The target is an HTH domain-containing protein from Lactobacillus.

Target sequence: MLNTEQKLNKTELATALHVSQTTLWRAIKENKKKAKKYNLHRCPEHATYSTGRKYFYAREMEIWLDEISNFVPDK

Starting nanobody binder, numbered sequentially along its chain: QVQLVESGGGLVQPGGSLRLSCAASRSTISGYRVGWYRQAPGKERESVASHSQLGRTNYADSVKGRFTISRDNAKNTVYLQMNSLKPEDTAVYYCTTSLFGEKPRSWGQGTQVTVSS

This is the structural model for those sequences.
Amino acid sequence: MLNTEQKLNKTELATALHVSQTTLWRAIKENKKKAKKYNLHRCPEHATYSTGRKYFYAREMEIWLDEISNFVPDK
Amino acid sequence: QVQLVESGGGLVQPGGSLRLSCAASRSTISGYRVGWYRQAPGKERESVASHSQLGRTNYADSVKGRFTISRDNAKNTVYLQMNSLKPEDTAVYYCTTSLFGEKPRSWGQGTQVTVSS
Repeated sequence: MLNTEQKLNKTELATALHVSQTTLWRAIKENKKKAKKYNLHRCPEHATYSTGRKYFYAREMEIWLDEISNFVPDK
Repeated sequence: QVQLVESGGGLVQPGGSLRLSCAASRSTISGYRVGWYRQAPGKERESVASHSQLGRTNYADSVKGRFTISRDNAKNTVYLQMNSLKPEDTAVYYCTTSLFGEKPRSWGQGTQVTVSS
């Protein structure tokens, strides 16, 4: 089982989730739009002050991707 | 793309158990969220259980504690263990694959489960 405490870049995240980078990037992009539109949880991407480079944890990213994708607005 | 074939359905008495299997081919299931849906006559299909790429599971409230979803990526197979079956569990059960919570992209043909005295 993948250790969800590992700091992953985008490429490593795609590998951890068993998907292509293109599929992952598209899903993240679409979920960010949806989350902003409906004021949902932000993408759990992380960065250090010194570089601004993003890193990810696989388990929380999978949870976020599923939650936002499955969100259905009220009528 | 992914081809799915369900099996293991049948007629069972209330309180009984069944184990459904779903054999996948033409592609691996490791990159997909897998799941089971069911449809009773005259009703919409409803999600029963899902199993994420990293092993997280979700269940419909009506089946929690009674049903267990699992997968074996090496055998390219999805399972649904159904215990303490009730007449309201009667339905055609479908195995599915999807990405990140999208509507299922692939469906099997379904397997009938009938719970009746």

All structures and effects on binding described here are computed predictions, not measurements.

The first round makes three changes in the binder's CDR3: F100->I, G101->R and E102->K. F100 rests against target L17, V19, A27 and L65, G101 grazes target S69, and E102 has no steady partner. Is this variant better than the start, worse, or tied?

Prediction: Worse. The variant cannot be placed reliably on the target. Losing an aromatic ring from a hydrophobic patch may contribute, but no single change can be blamed.

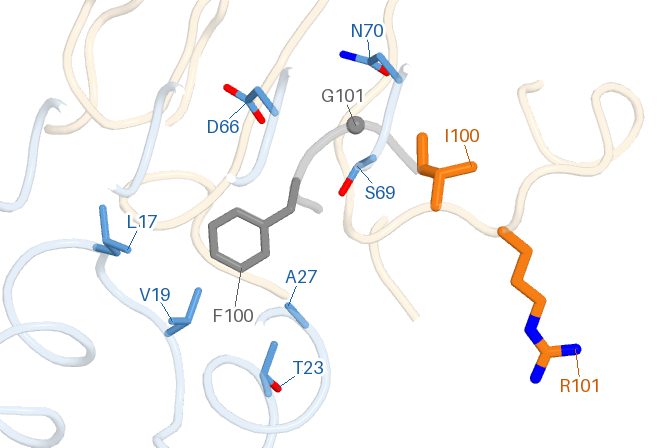
F100->I and G101->R near target L17, V19, A27 and S69, with old side chains gray, new ones orange and target residues blue. Each close-up shows one of several predicted models, with close polar atoms joined by dashes; only those that persist from model to model count as bonds in the text.

In CDR1, binder G31 lightly brushes target L17, H18 and V19. Is G31->I likely to gain or lose affinity?

Prediction: Likely to lose affinity. No dependable binding arrangement emerges. A branched side chain may be awkward here in this design, though the contacts do not show why.

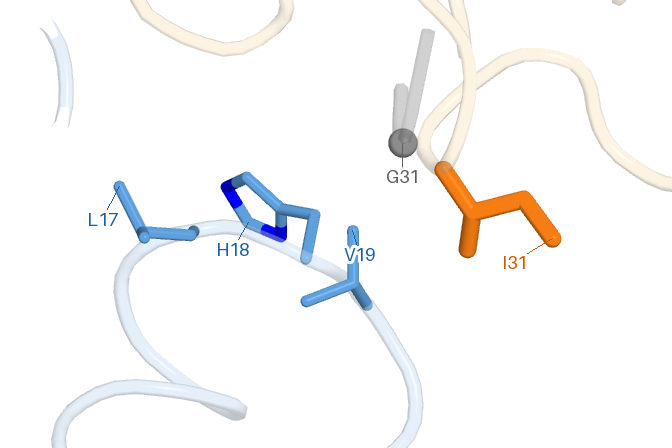
G31->I beside target L17, H18 and V19.

In CDR2, binder L54 lies against target L17, A58 and E62, and its backbone hydrogen-bonds to E62. What does L54->E do to affinity?

Prediction: It lowers the expected affinity, and the binder's position becomes uncertain. The change probably sacrifices hydrophobic contact while putting a negative charge beside the target's acidic E62.

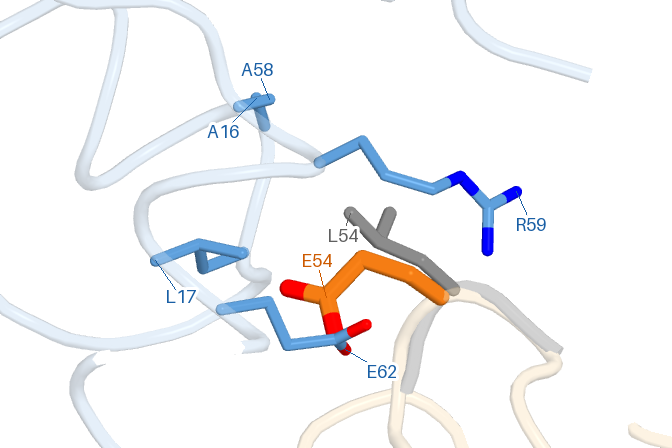
L54->E among target L17, A58, R59 and E62.

Binder E102 has no lasting contact with the target. What does E102->N do to the strength of the complex?

Prediction: It greatly strengthens the modelled complex, and this variant becomes the running best. N102 settles against target N70 and forms a backbone hydrogen bond with it. Elsewhere, binder S30 meets target H18, and the backbone of binder G101 bonds to target D66. A neutral amide plausibly lets the loop approach this acidic helix more easily than glutamate does.

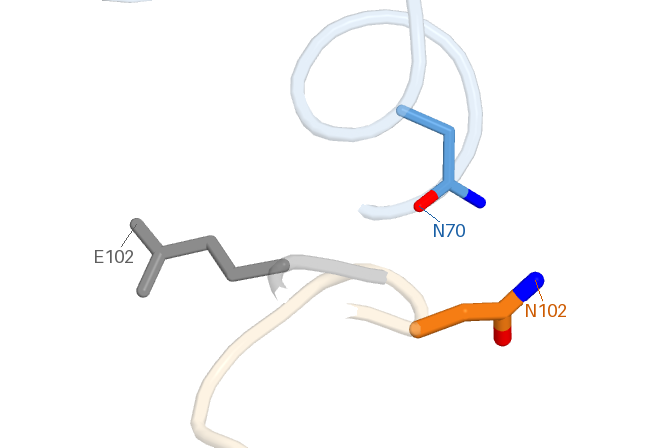
E102->N next to target N70.

This round combines G31->I, Q53->R and L99->I. Binder G31 skims target L17, H18 and V19, Q53 makes a backbone hydrogen bond to target E62, and L99 leans on target T23. How does the variant bind compared with the running best?

Prediction: It is expected to bind more tightly, and all three changes are carried forward. I31 contacts target H18, and I99 reaches V19 as well as T23. R53 forms a salt bridge with target E62, bonds to the backbone of L17, and uses its own backbone to bond to D66.

The binder also shifts. Its S52 trades a hydrogen bond with target E62 for one with D66, and its L54 gains contact with I63 and a backbone bond to D66. Binder S30 leaves H18, and binder R33 loses a salt bridge to D66. Arginine seems well suited to this acidic surface, but the round cannot divide the credit. Notice that G31->I, unfavorable alone, is tolerated in this company.

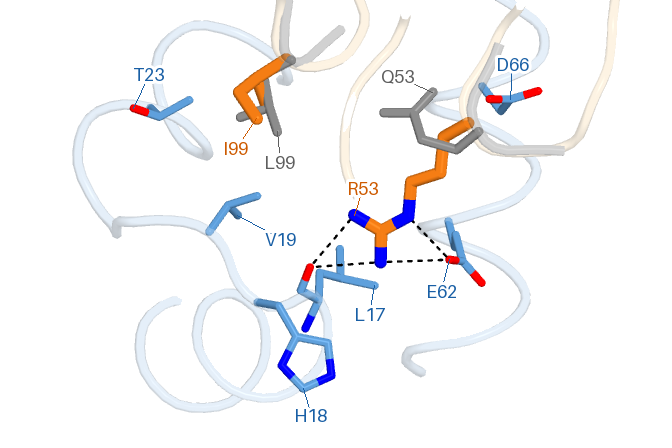
Q53->R and L99->I with target L17, V19, T23, E62 and D66.

Binder G101 makes only glancing contact with target S69. Is G101->A bad news for binding?

Prediction: Yes, predicted binding suffers badly. The variant finds no convincing placement. A methyl group may restrict the loop or sit poorly among polar neighbors, with no hydrogen bond to offer in return.

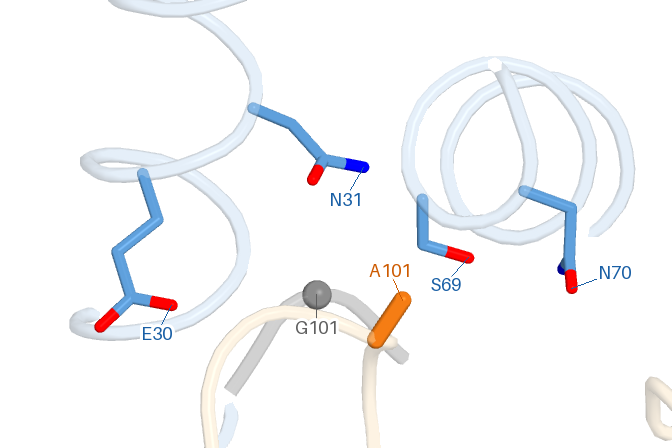
G101->A near target E30, N31, S69 and N70.

G101->L puts a larger side chain at the same spot, on the edge of target S69. Does it rate as better, worse or a tie?

Prediction: Far worse than the running best, again without a reliable fit. Together with the alanine result, this suggests that the site disfavors nonpolar side chains, whether small or large.

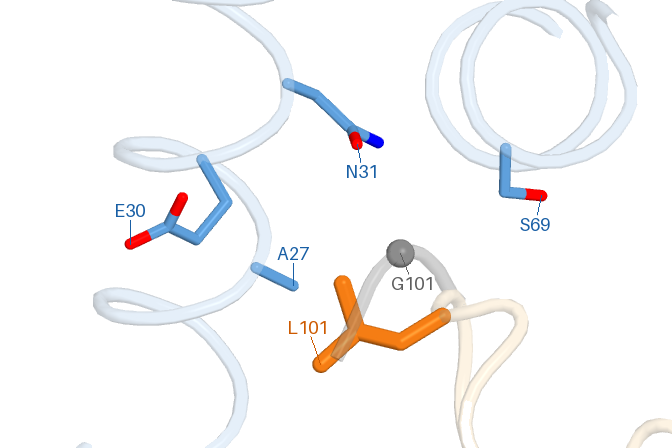
G101->L near target A27, E30, N31 and S69.

Next come I31->M, R33->K and L54->R together. Binder I31 touches target H18, R33 hydrogen-bonds to target N70, and L54 nestles against target E62, I63 and D66, with a backbone bond to D66. Should we expect a gain or a loss of affinity?

Prediction: A large loss is expected, and the complex is poorly defined. Arginine may fit leucine's niche badly, or lysine may miss the bond to N70, but these effects cannot be separated.

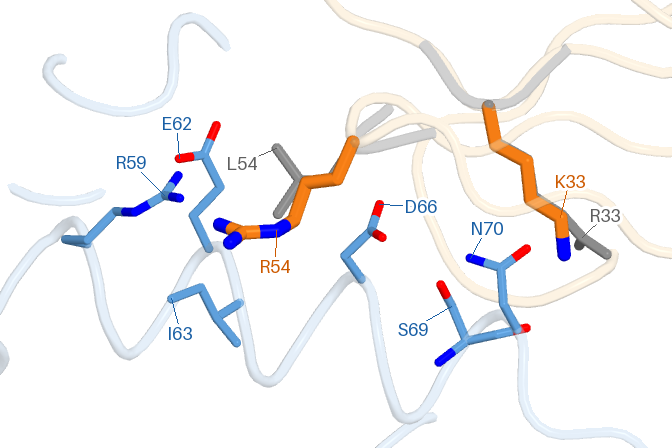
L54->R and R33->K with target E62, I63, D66 and N70.

L54->F alone replaces the binder leucine that sits against target E62, I63 and D66. What happens to affinity?

Prediction: Computed affinity falls sharply. F54 contacts target L2, L17, A58, R59 and E62, with a backbone bond to R59, and the binder moves. Its R33 regains the D66 salt bridge and its S52 returns to E62, but S52 and R53 lose their bonds to D66, and binder R56 leaves target E67. The ring seems to find a niche of its own at its neighbors' expense.

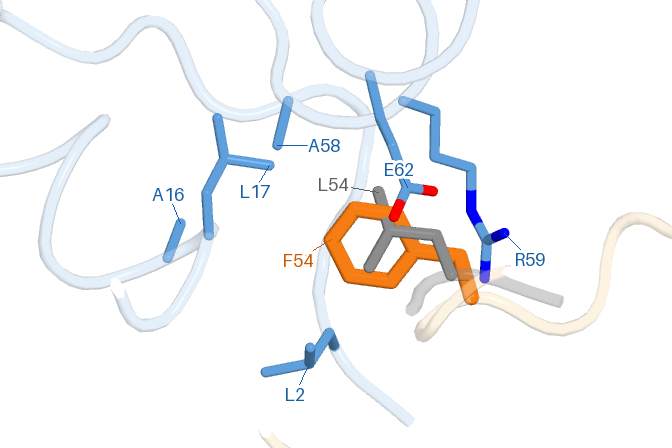
L54->F among target L2, L17, A58, R59 and E62.

Binder R56 forms a salt bridge with target D66 and lies along E67 and N70. How does R56->H affect the strength of the complex?

Prediction: The modelled complex is much weaker. H56 merely grazes target R59. Binder R53 and L54 lose their backbone bonds to D66, and binder N58 loses its bond to the backbone of N70. Histidine, shorter and mostly uncharged, probably cannot anchor CDR2 as arginine does.

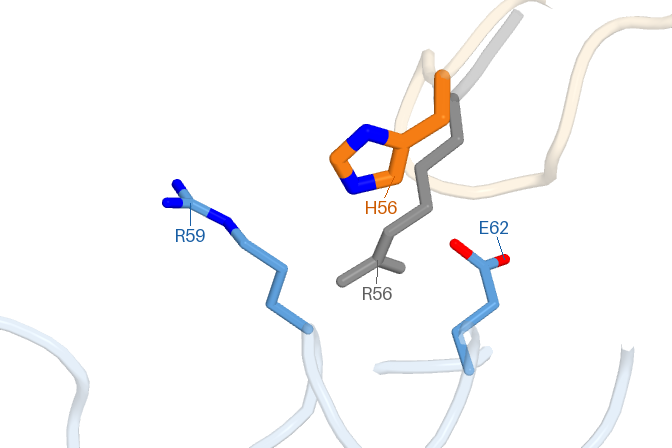
R56->H beside target R59 and E62.

R56->L replaces the same arginine, the partner of target D66, E67 and N70, with a hydrophobic residue. How does this variant bind relative to the running best?

Prediction: It is computed to bind far more weakly. L56 rests on target R59, while binder N58 loses contact with target V72 and binder N102 with target A27. Nonpolar contact apparently cannot replace a long, positively charged side chain here.

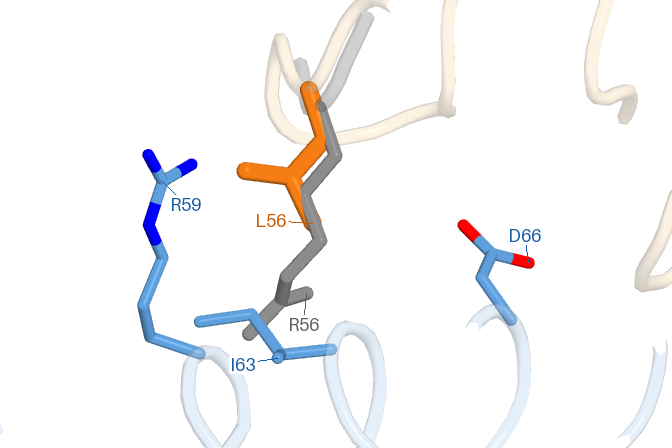
R56->L near target R59, I63 and D66.

Binder K103, in CDR3, has no consistent partner on the target. Does K103->I spell trouble for binding?

Prediction: Yes, predicted binding drops steeply. I103 only skims target S69 and N70, and the binder shifts. Its R33 pairs with D66 and its S52 switches from D66 to E62. Its R53 gains contact with L17 but loses the E62 salt bridge and the backbone bond to D66. The lysine may help set the binding orientation indirectly.

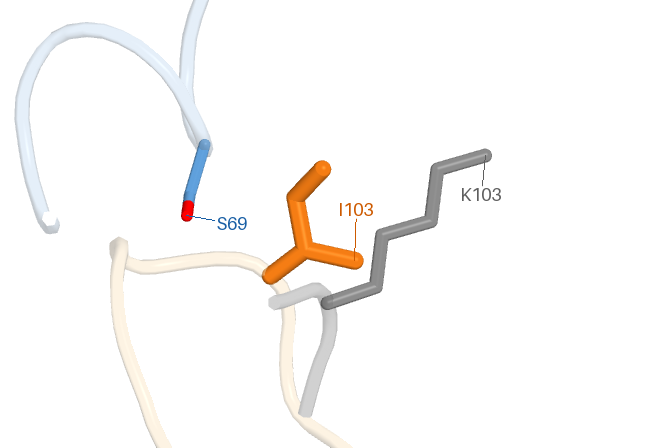
K103->I beside target S69.

This round joins I31->Y, R56->D and R105->Q. Binder I31 contacts target H18, R56 pairs with target D66 and touches E67 and N70, and R105 just reaches target T23. Better, worse or a tie?

Prediction: Far worse, with no trustworthy placement. Aspartate at 56 would plausibly be repelled by D66 and E67, although the other changes may also contribute.

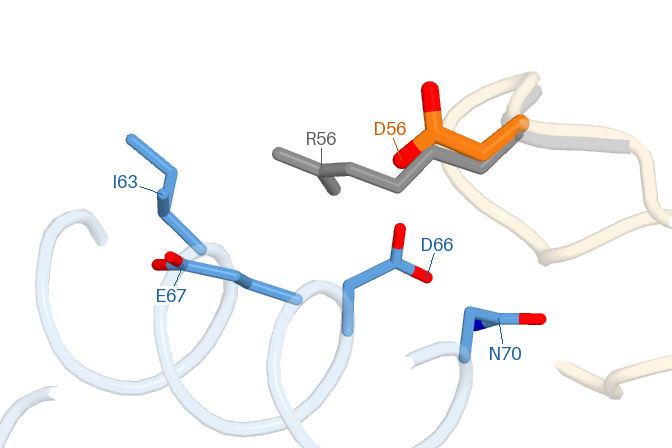
R56->D with target I63, D66, E67 and N70.

G101->S changes the binder glycine that lightly touches target S69. Is affinity likely to rise or fall?

Prediction: Likely to rise, and the variant becomes the running best. S101 hydrogen-bonds to target E30, and the backbone of binder F100 gains a bond to target N31, although binder I31 lets go of H18 and binder N102 of A27. Serine is alanine plus a hydroxyl, so that polar group probably explains their different outcomes.

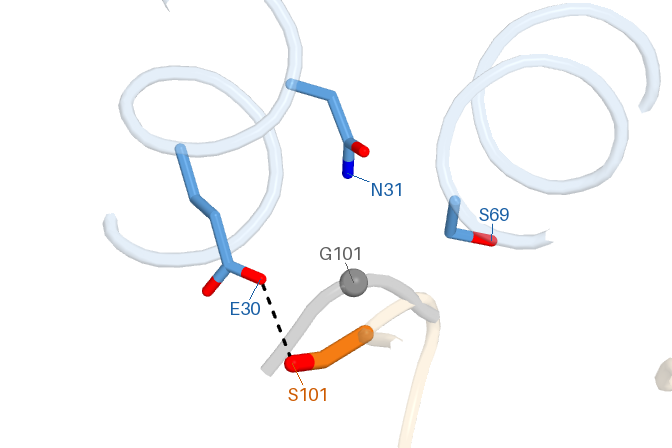
G101->S with target E30, N31 and S69.

Now consider R53->F, R56->H and I99->R. Binder R53 pairs with target E62 and bonds to L17 and D66, R56 pairs with target D66 and lies along E67 and N70, and I99 covers target V19 and T23. What does this trio do to affinity?

Prediction: It greatly lowers the expected affinity. F53 lies against E62 and D66, while H56 has no steady partner. R99 touches V19 and takes over the E62 salt bridge and the bond to L17's backbone. Binder I31 and F100 gain contact with H18 and V19, respectively, but binder S52 leaves N70, and the backbone bonds from L54 to D66 and F100 to N31 disappear. An arginine in CDR3 apparently does not make up for those removed from CDR2.

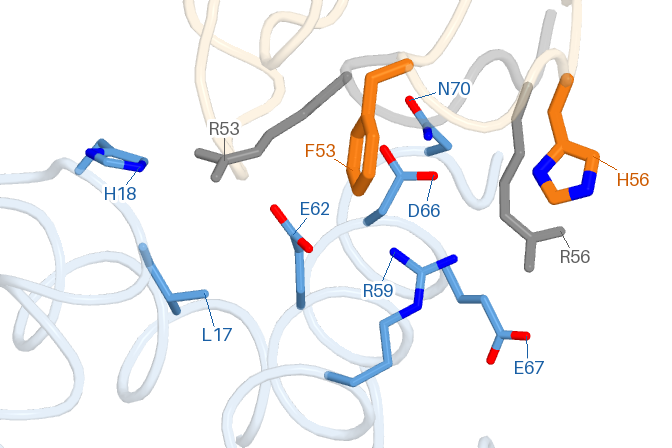
R53->F and R56->H near target L17, E62, D66, E67 and N70.

R53->Q restores the binder's original glutamine in place of the arginine that engages target L17, E62 and D66. What does it do to the strength of the complex?

Prediction: It severely weakens the modelled complex, leaving no clear binding arrangement. This isolates position 53. Earlier designs could dock with glutamine, but this one seems to depend on arginine's charge and reach.

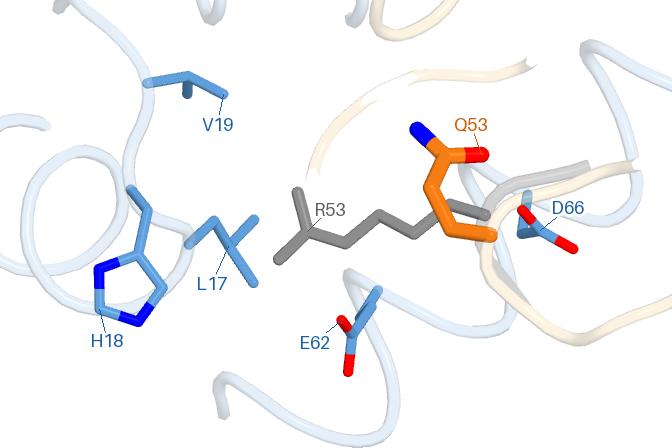
R53->Q near target L17, H18, V19, E62 and D66.

The overall best design carries G31->I, Q53->R, L99->I, G101->S and E102->N. It is predicted to bind far better than the start, with a confidently modelled interface.

Final sequence: QVQLVESGGGLVQPGGSLRLSCAASRSTISIYRVGWYRQAPGKERESVASHSRLGRTNYADSVKGRFTISRDNAKNTVYLQMNSLKPEDTAVYYCTTSIFSNKPRSWGQGTQVTVSS

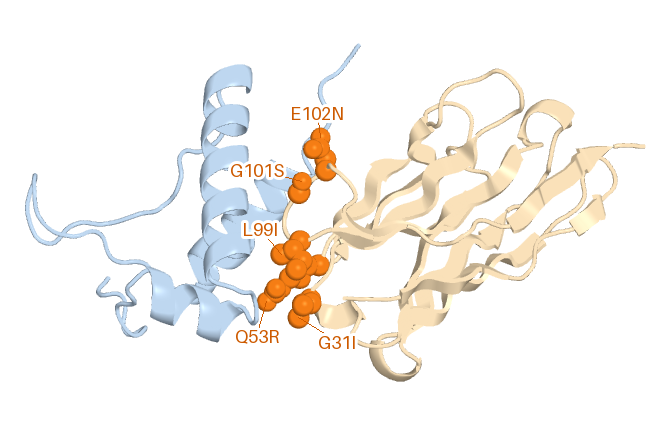
The whole final complex, with the target pale blue, the binder pale orange and side chains that differ from the start as orange spheres.

The predictions favor a binder whose CDR2 grips the target's acidic helix from E62 to N70. That calls for arginine at binder positions 53 and 56, pairing with target E62 and D66, and leucine at 54 against I63 and its neighbors. Binder S52 adds a hydrogen bond to D66, while binder R33 and N58 bond to N70.

In CDR3, they favor hydrophobic I99 against target V19 and T23, aromatic F100 against L65 and D66, and a small, polar serine at 101 for E30. Asparagine is much preferred to glutamate at 102, although neither N102 nor I31 is among the main final contacts. Lysine is best retained at 103.

The changes to avoid, by these predictions, are acidic residues facing the acidic helix, an aromatic ring or probably any charge at 54, nonpolar side chains at 101, and the loss of either CDR2 arginine.